Varying a nanobody against a staphylococcal acetyltransferase

The target was a GNAT family acetyltransferase from Staphylococcaceae, and the binder was a 117-residue nanobody.

Target sequence: MEIKLVDTFDNSYLDTIYKTYQSVGWLNHNKDNIESILKNSTHNVFAIHNSKVIGIGRALSDGVFNAAIYDVIVRPEYQNLKIGSRIVNDLLEQIGDVSCIHLISTTGKIEFYNKQGFKKLKTAMAIYQSEKLKMAYTE

Starting nanobody: QLQLVESGGGLVQAGGSMRLSCAASGSISPYNMGWHRQAPGKQRELVAAIDSGRTAYDDSVKGRFTISRDNTKNTVYLQMNSLKVEDTAVYYCARGDRRYVGGWDYWGQGTQVTVSS

Modelled complex:
């Protein structure tokens, strides 16, 4: 199976990117806000198979001190092929030498990111605008 | 650890209806939930997803299947109408979290649906 990683967003792939967000059930991601977040990200990765974007990753980096990784997702039918780790590794290479690269993992992905070299933070803080999310994710 | 348990599968004649349930051992309220299926010799495919008030369906089931949720019971449903032999598969419930790096994090063990002609 030949899977290619590319780092350039192309509007011609917007429909297939949208289907990838849908495949993981992220239904609040419509084509307009997907285009916006990808264009506002400093680094993107797209995993391509048979002209379909089957995996995505994105990052926001200041290029000097800090970067954050978002939206590392792979279509379910392509899981267990190490595509997620390839995406993360590509993002880490693109971001390069900064002081801190961080992310917020789901509870189900902590071990995956540990294997990529991430460690749990002791002092992470967040504001959730939704009361439901605040109750679910903060102490 | 979150547990997802599917029920409601079985044998049904073509044209019939069936309702699947997925009981979660914890809250589902802030999460995206979905039903997938895997037919013999095929890859697992998303059938339906629900994320807050939005729903999405595979084209092959649109208009026949309806996903719904009851957050107070931590339960997700799949109402399947006008069933076809092609709908025969193991159906899996899944939970994801669109706020974070990841995808579908938790999966049920599946329930068999068999549609006879």
């Amino acid at each position: 199976m030949e899977i290619k990683l590319v780092d350039t967003f192309d509007n011609s792939y917007l429909d297939t990117i949208y289907k990838t967000y849908q495949s993981v059930g992220w239904l609040n991601h419509n084509k307009d806000n997907i285009e916006s977040i990808l264009k506002n990200s400093t680094h993107n990765v797209f995993a391509i198979h048979n002209s379909k974007v089957i995996g995505i990753g994105r990052a926001l980096s200041d290029g000097v001190f800090n970067a954050a990784i978002y939206d590392v997702i792979v279509r379910p039918e392509y899981q267990n092929l190490k595509i997620g780790s390839r995406i993360v590794n590509d993002l880490l290479e693109q971001i390069g030498d900064v002081s801190c690269i961080h992310l917020i993992s789901t509870t189900g992905k902590i071990e995956f990111y540990n294997k990529q070299g991430f460690k749990k933070l002791k002092t992470a803080m967040a504001i959730y605008q939704s009361e439901k999310l605040k109750m679910a994710y903060t102490e | 650890q979150l547990q997802l348990v599917e029920s409601g599968g079985g044998l049904v004649q073509a044209g019939g209806s069936m309702r699947l349930s997925c009981a979660a051992s914890g809250s589902i309220s802030p999460y995206n939930m979905g039903w997938h299926r895997q037919a013999p010799g095929k890859q697992r495919e998303l059938v339906a997803a629900i994320d807050s008030g939005r729903t999405a369906y595979d084209d092959s089931v649109k208009g026949r299947f309806t996903i719904s949720r009851d957050n107070t019971k931590n339960t997700v449903y799949l109402q399947m109408n006008s069933l076809k032999v092609e709908d025969t598969a193991v159906y899996y419930c899944a939970r994801g979290d669109r706020r974070y790096v990841g995808g579908w994090d938790y999966w049920g063990q599946g329930t068999q649906v068999t549609v006879s002609s």

The site consisted mainly of target loops around Trp26, Val72 and Thr106, bordered by helical residues including Tyr113, Leu133 and Tyr137. Numbering runs sequentially along each chain, not by an antibody scheme. Every structure and binding outcome here was computed, not measured. Each trial made one change to the working design, the best variant up to that point.

The first trial changed binder arginine 54 to lysine in CDR2. The arginine lay against target Leu27 and Asn28 and hydrogen-bonded to the latter. With lysine introduced, predicted affinity rose, and the change was kept. Lys54 touched Leu27, and binder His36 gained contact with target Pro76, though these contacts did not clearly explain the gain.

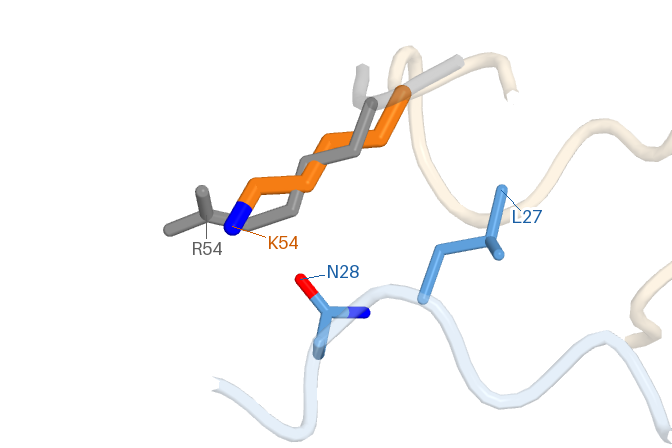
Arginine 54 to lysine beside target Leu27 and Asn28, with the old side chain gray, the new one orange and target residues blue. Only one of the repeated predictions is pictured each time, with dashes for its possible hydrogen bonds; some don't hold up in repeat predictions, and the text doesn't count them.

Trial 2 changed arginine 98 to glycine in CDR3, where the arginine rested on target Trp26. When glycine was put in, modelled affinity rose, and it joined the working design. The Gly98 backbone hydrogen-bonded to Trp26, while the backbone of binder Asp97 switched its bond from Trp26 to target Tyr137. Removing the side chain probably let the loop settle differently.

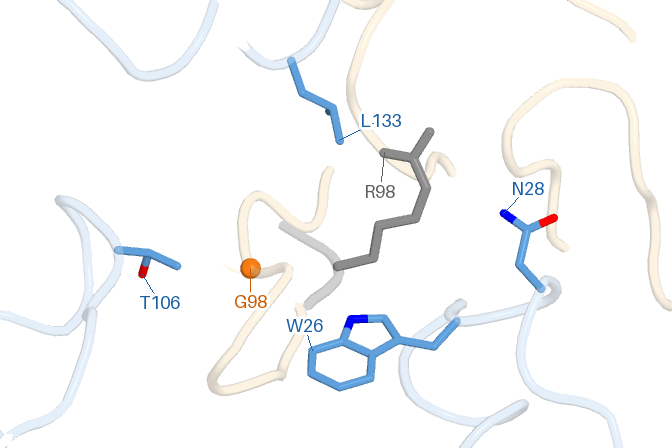
Arginine 98 to glycine, with target Trp26, Asn28, Thr106 and Leu133.

Trial 3 changed lysine 54 to histidine. In the updated working design, the lysine touched target Leu27 and Asn28 and hydrogen-bonded to Asn28. With histidine, the binder was predicted to rank below the working design, so lysine stayed. The ring touched both residues but lacked the hydrogen bond. A slender, flexible side chain may suit this spot better than either a ring or arginine's broad tip.

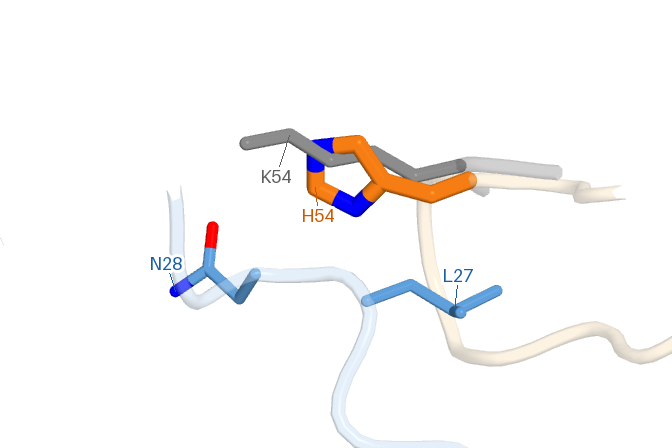
Lysine 54 to histidine, beside target Leu27 and Asn28.

Trial 4 changed tyrosine 100 to leucine in CDR3. The tyrosine nestled against target Tyr70, Ile104 and Tyr128, hydrogen-bonded to Tyr128, and paired backbone to backbone with Asp71. Computed affinity decreased relative to the working design, and the change was dropped. Leu100 only grazed target Trp26 and Val72, suggesting that hydrophobicity alone could not replace the ring and its hydroxyl.

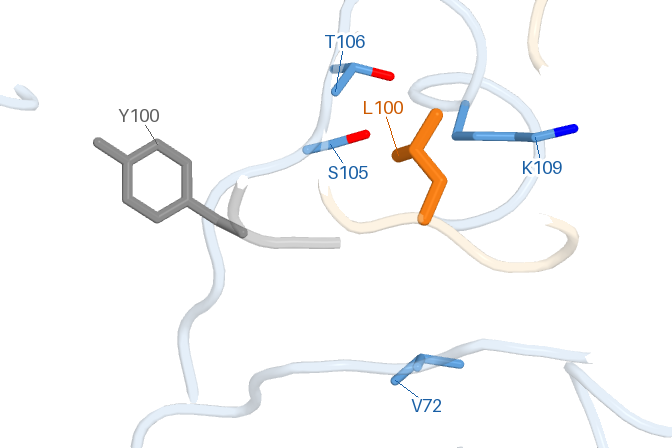
Tyrosine 100 to leucine near target Val72, Thr106 and Lys109, with the old binder laid onto the new pose.

Trial 5 changed valine 101 to leucine, at a CDR3 position touching target Val72, Ser105 and Tyr113. The variant was predicted to be affinity-lowering and was set aside. Leucine reached further, to target Ile69, Tyr70, Leu103 and Ile104, but binder Lys54 lost its bond to Asn28 and binder Arg99 left Tyr137. The extra bulk may have disturbed the fit elsewhere.

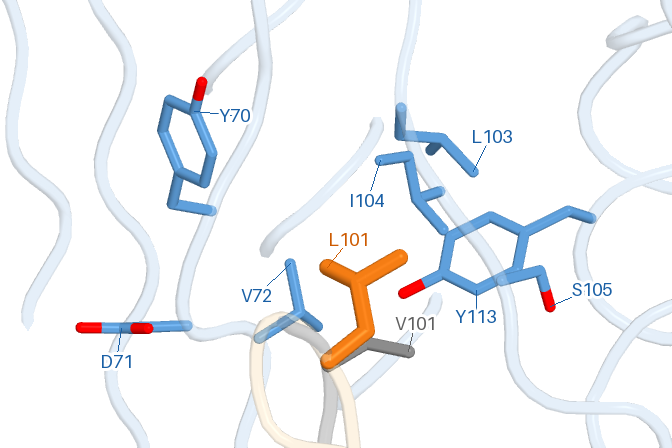
Valine 101 to leucine, among target Tyr70, Val72, Ile104 and Tyr113.

Trial 6 changed tyrosine 100 to alanine, removing the ring that met target Tyr70, Ile104 and Tyr128. The prediction was impaired binding, so tyrosine remained. Ala100 touched target Lys109 instead, and binder Asp105 lost its salt bridge to that lysine. As with leucine, the loop seemed to lose an anchor.

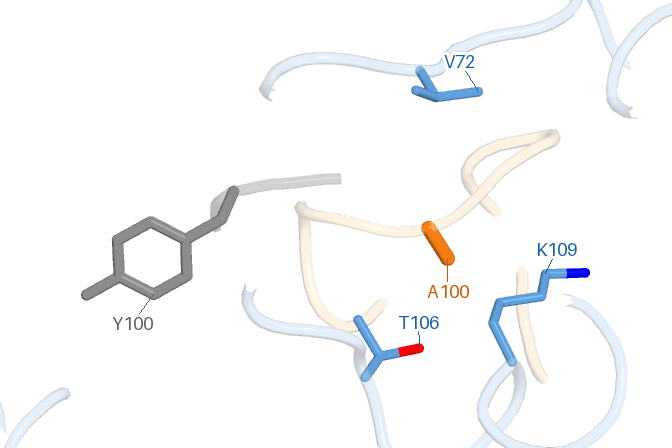
Tyrosine 100 to alanine near target Val72, Thr106 and Lys109, with the old binder laid onto the new pose.

Trial 7 changed tryptophan 104 to tyrosine in CDR3. The tryptophan covered target Ser23, Val24, Gly25 and Pro76 and hydrogen-bonded to the Ser23 backbone. With tyrosine introduced, expected affinity fell, and tryptophan was retained. Tyr104 kept only Val24 and Gly25, probably because its smaller ring could neither span the patch nor place a hydrogen-bond donor as the indole did.

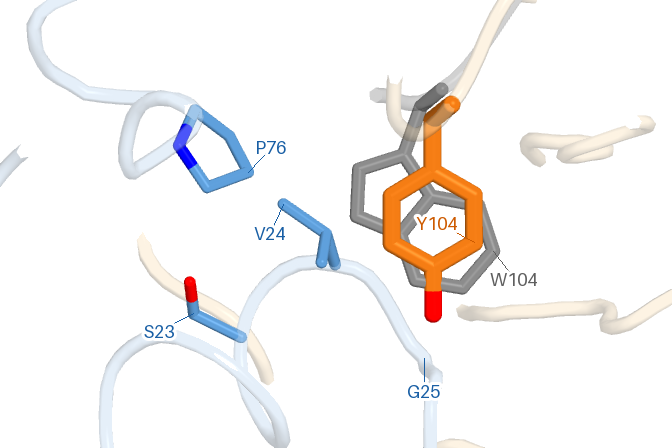
Tryptophan 104 to tyrosine, with target Ser23, Val24, Gly25 and Pro76.

Trial 8 changed aspartate 51 to alanine in CDR2. The aspartate touched target Leu27 and hydrogen-bonded to its backbone. When alanine was put in, predicted affinity fell, and the change was discarded. Alanine still touched Leu27 but could not make the bond, and a new one from binder Ser52 to target Asn28 apparently did not compensate.

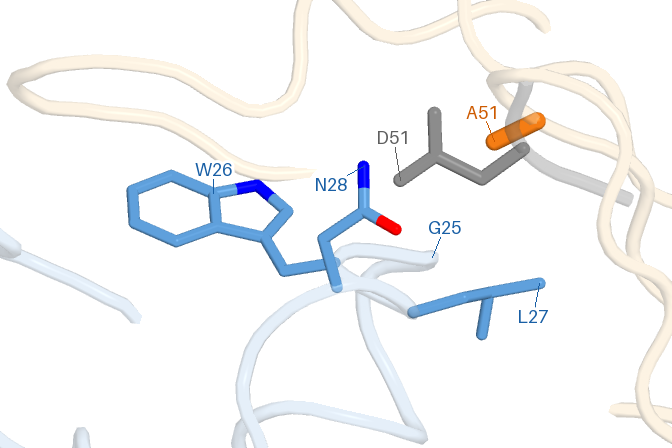
Aspartate 51 to alanine, beside target Gly25 through Asn28.

Trial 9 changed glycine 102 to isoleucine in CDR3, where the glycine shared a backbone hydrogen bond with target Val72. With isoleucine, the binder was predicted to rank far below the working design, and glycine stayed. No reliable bound arrangement emerged, so contacts could not be read. A bulky, branched side chain plausibly hindered the close approach of the backbones.

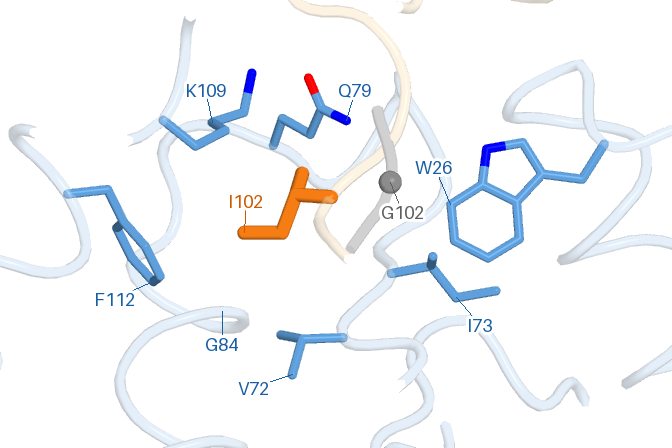
Glycine 102 to isoleucine, with target Trp26, Val72, Ile73 and Phe112.

Trial 10 changed glycine 102 to glutamine, at the same backbone pairing with target Val72. Modelled affinity decreased against the working design, which stood unchanged. Glutamine preserved the pairing, touched target Lys109 and hydrogen-bonded to Tyr113, while binder Arg99 lost contact with Tyr137. A flexible side chain seemed easier to accommodate than isoleucine, yet still costlier than none.

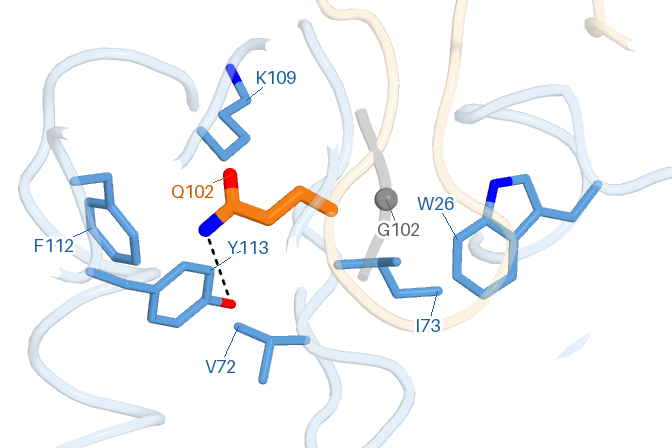
Glycine 102 to glutamine, with target Val72, Lys109, Phe112 and Tyr113.

Trial 11 changed glycine 98 to valine, where the glycine backbone bonded to target Trp26. The variant was predicted to be strongly affinity-lowering and was rejected. Valine leaned on Trp26 without that bond, and the backbone of binder Asp97 turned from target Tyr137 back to Trp26. This echoed the arrangement with arginine, suggesting that a side chain here opposed the favored loop shape.

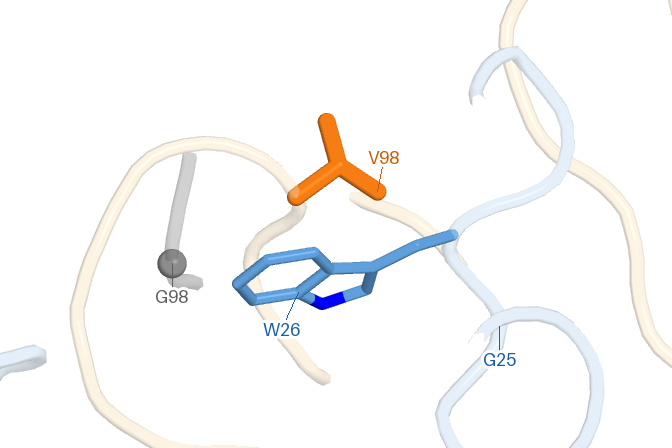
Glycine 98 to valine near target Gly25 and Trp26, with the old binder laid onto the new pose.

Trial 12 changed glycine 98 to asparagine, again replacing the residue bonded to target Trp26. The computed result was impaired binding, so glycine remained. Asparagine rested on Trp26, and binder Asp97 reverted as before. The penalty was milder than valine's, perhaps because asparagine more readily adopts glycine-like backbone angles.

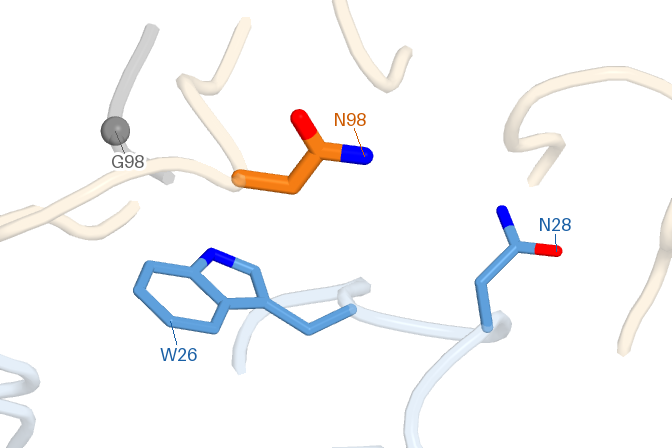
Glycine 98 to asparagine near target Trp26 and Asn28, with the old binder laid onto the new pose.

Trial 13 changed valine 101 to arginine, where the valine sat against target Val72, Ser105 and Tyr113. With arginine introduced, predicted affinity fell, and valine was kept. Arg101 reached target Phe112 but brought its positive charge close to Lys109, and binder Tyr100 lost its packing against Tyr128. Excess size could explain both this result and leucine's, with repulsion a likely added cost here.

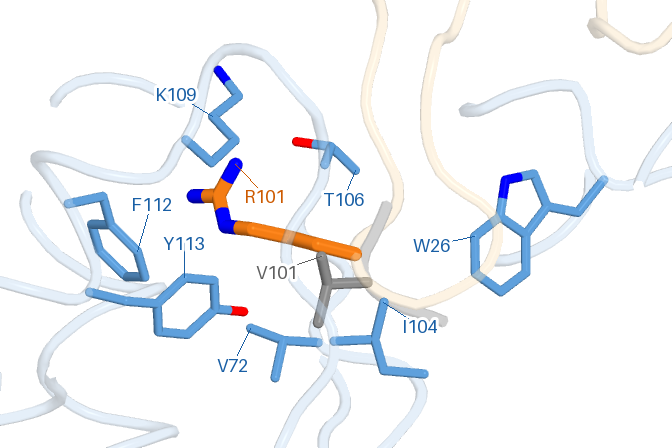
Valine 101 to arginine, among target Val72, Lys109, Phe112 and Tyr113.

Trial 14 changed arginine 99 to isoleucine in CDR3, where the arginine lay against target Tyr137. When isoleucine was put in, modelled affinity rose, and the change was carried forward. Ile99 touched both Leu133 and Tyr137 on the target. This hydrophobic fit apparently outweighed losing the bond from binder Lys54 to Asn28 and the contact of binder Trp104 with Pro76.

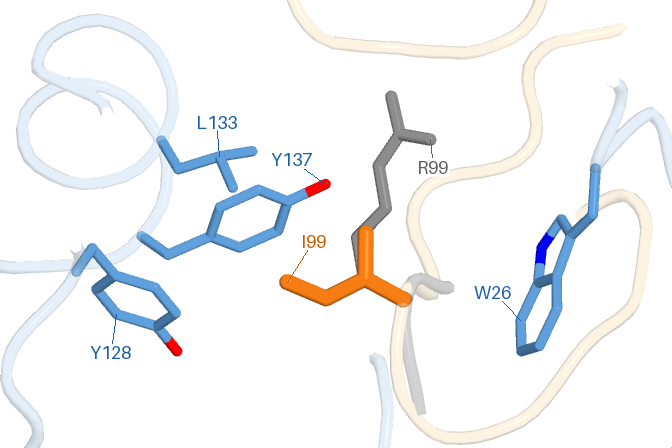
Arginine 99 to isoleucine, with target Trp26, Tyr128, Leu133 and Tyr137.

Trial 15 changed aspartate 51 to phenylalanine. The aspartate now hydrogen-bonded to target Asn28 as well as the Leu27 backbone. With phenylalanine, the binder was predicted to rank far below the working design, so aspartate stayed. The ring touched both residues but bonded to neither. Losing the polar group probably hurt, as with alanine, and bulk may have compounded it.

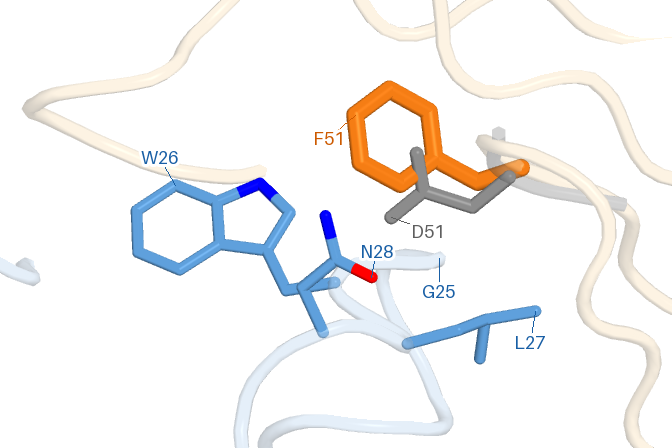
Aspartate 51 to phenylalanine, beside target Gly25 through Asn28.

Trial 16 changed isoleucine 99 to threonine, where the isoleucine spanned target Leu133 and Tyr137. Computed affinity decreased sharply relative to the working design, and isoleucine was retained. Threonine kept only Tyr137. Like arginine, it was probably too polar for this patch, and it was also shorter than isoleucine.

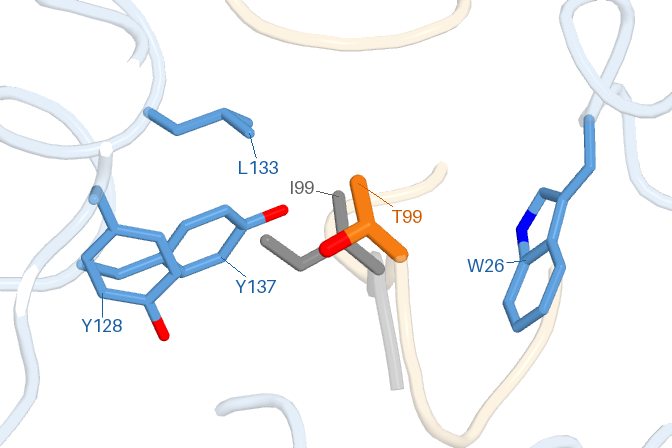
Isoleucine 99 to threonine, with target Trp26, Tyr128, Leu133 and Tyr137.

The best design overall combined arginine 54 to lysine, arginine 98 to glycine and arginine 99 to isoleucine. Its predicted binding ranked far above that of the start, and its interface was modelled with moderate confidence.

Final nanobody: QLQLVESGGGLVQAGGSMRLSCAASGSISPYNMGWHRQAPGKQRELVAAIDSGKTAYDDSVKGRFTISRDNTKNTVYLQMNSLKVEDTAVYYCARGDGIYVGGWDYWGQGTQVTVSS

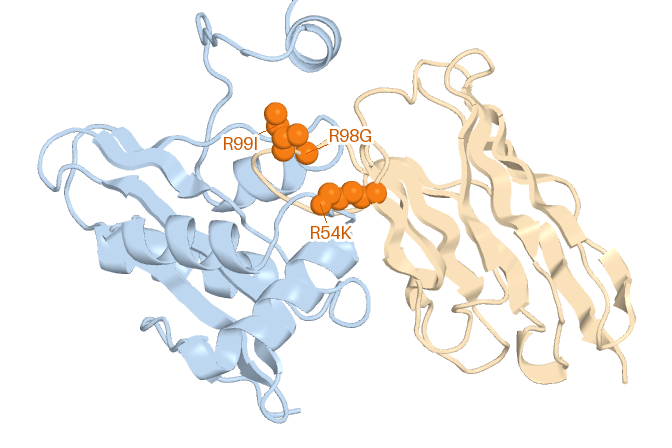
The whole final complex, with the target pale blue, the binder pale orange and the side chains that differ from the start as orange spheres.

The predictions favored an interface carried mainly by CDR3. They preferred glycine at binder positions 98 and 102, where the backbone bonded to target Trp26 and Val72, and hydrophobic isoleucine at 99, against Leu133 and Tyr137. They also favored tyrosine at 100 to reach target Tyr128, compact valine at 101 beside Val72 and Tyr113, and tryptophan at 104 across Ser23 to Gly25. In CDR2, a hydrogen-bonding aspartate at 51 and lysine at 54 best suited target Leu27 and Asn28.

The changes to avoid, by these predictions, were adding side chains at binder positions 98 or 102, shrinking the aromatics at 100 or 104, putting a polar residue at 99 or a nonpolar one at 51, and bringing bulk or positive charge to 101, near target Lys109.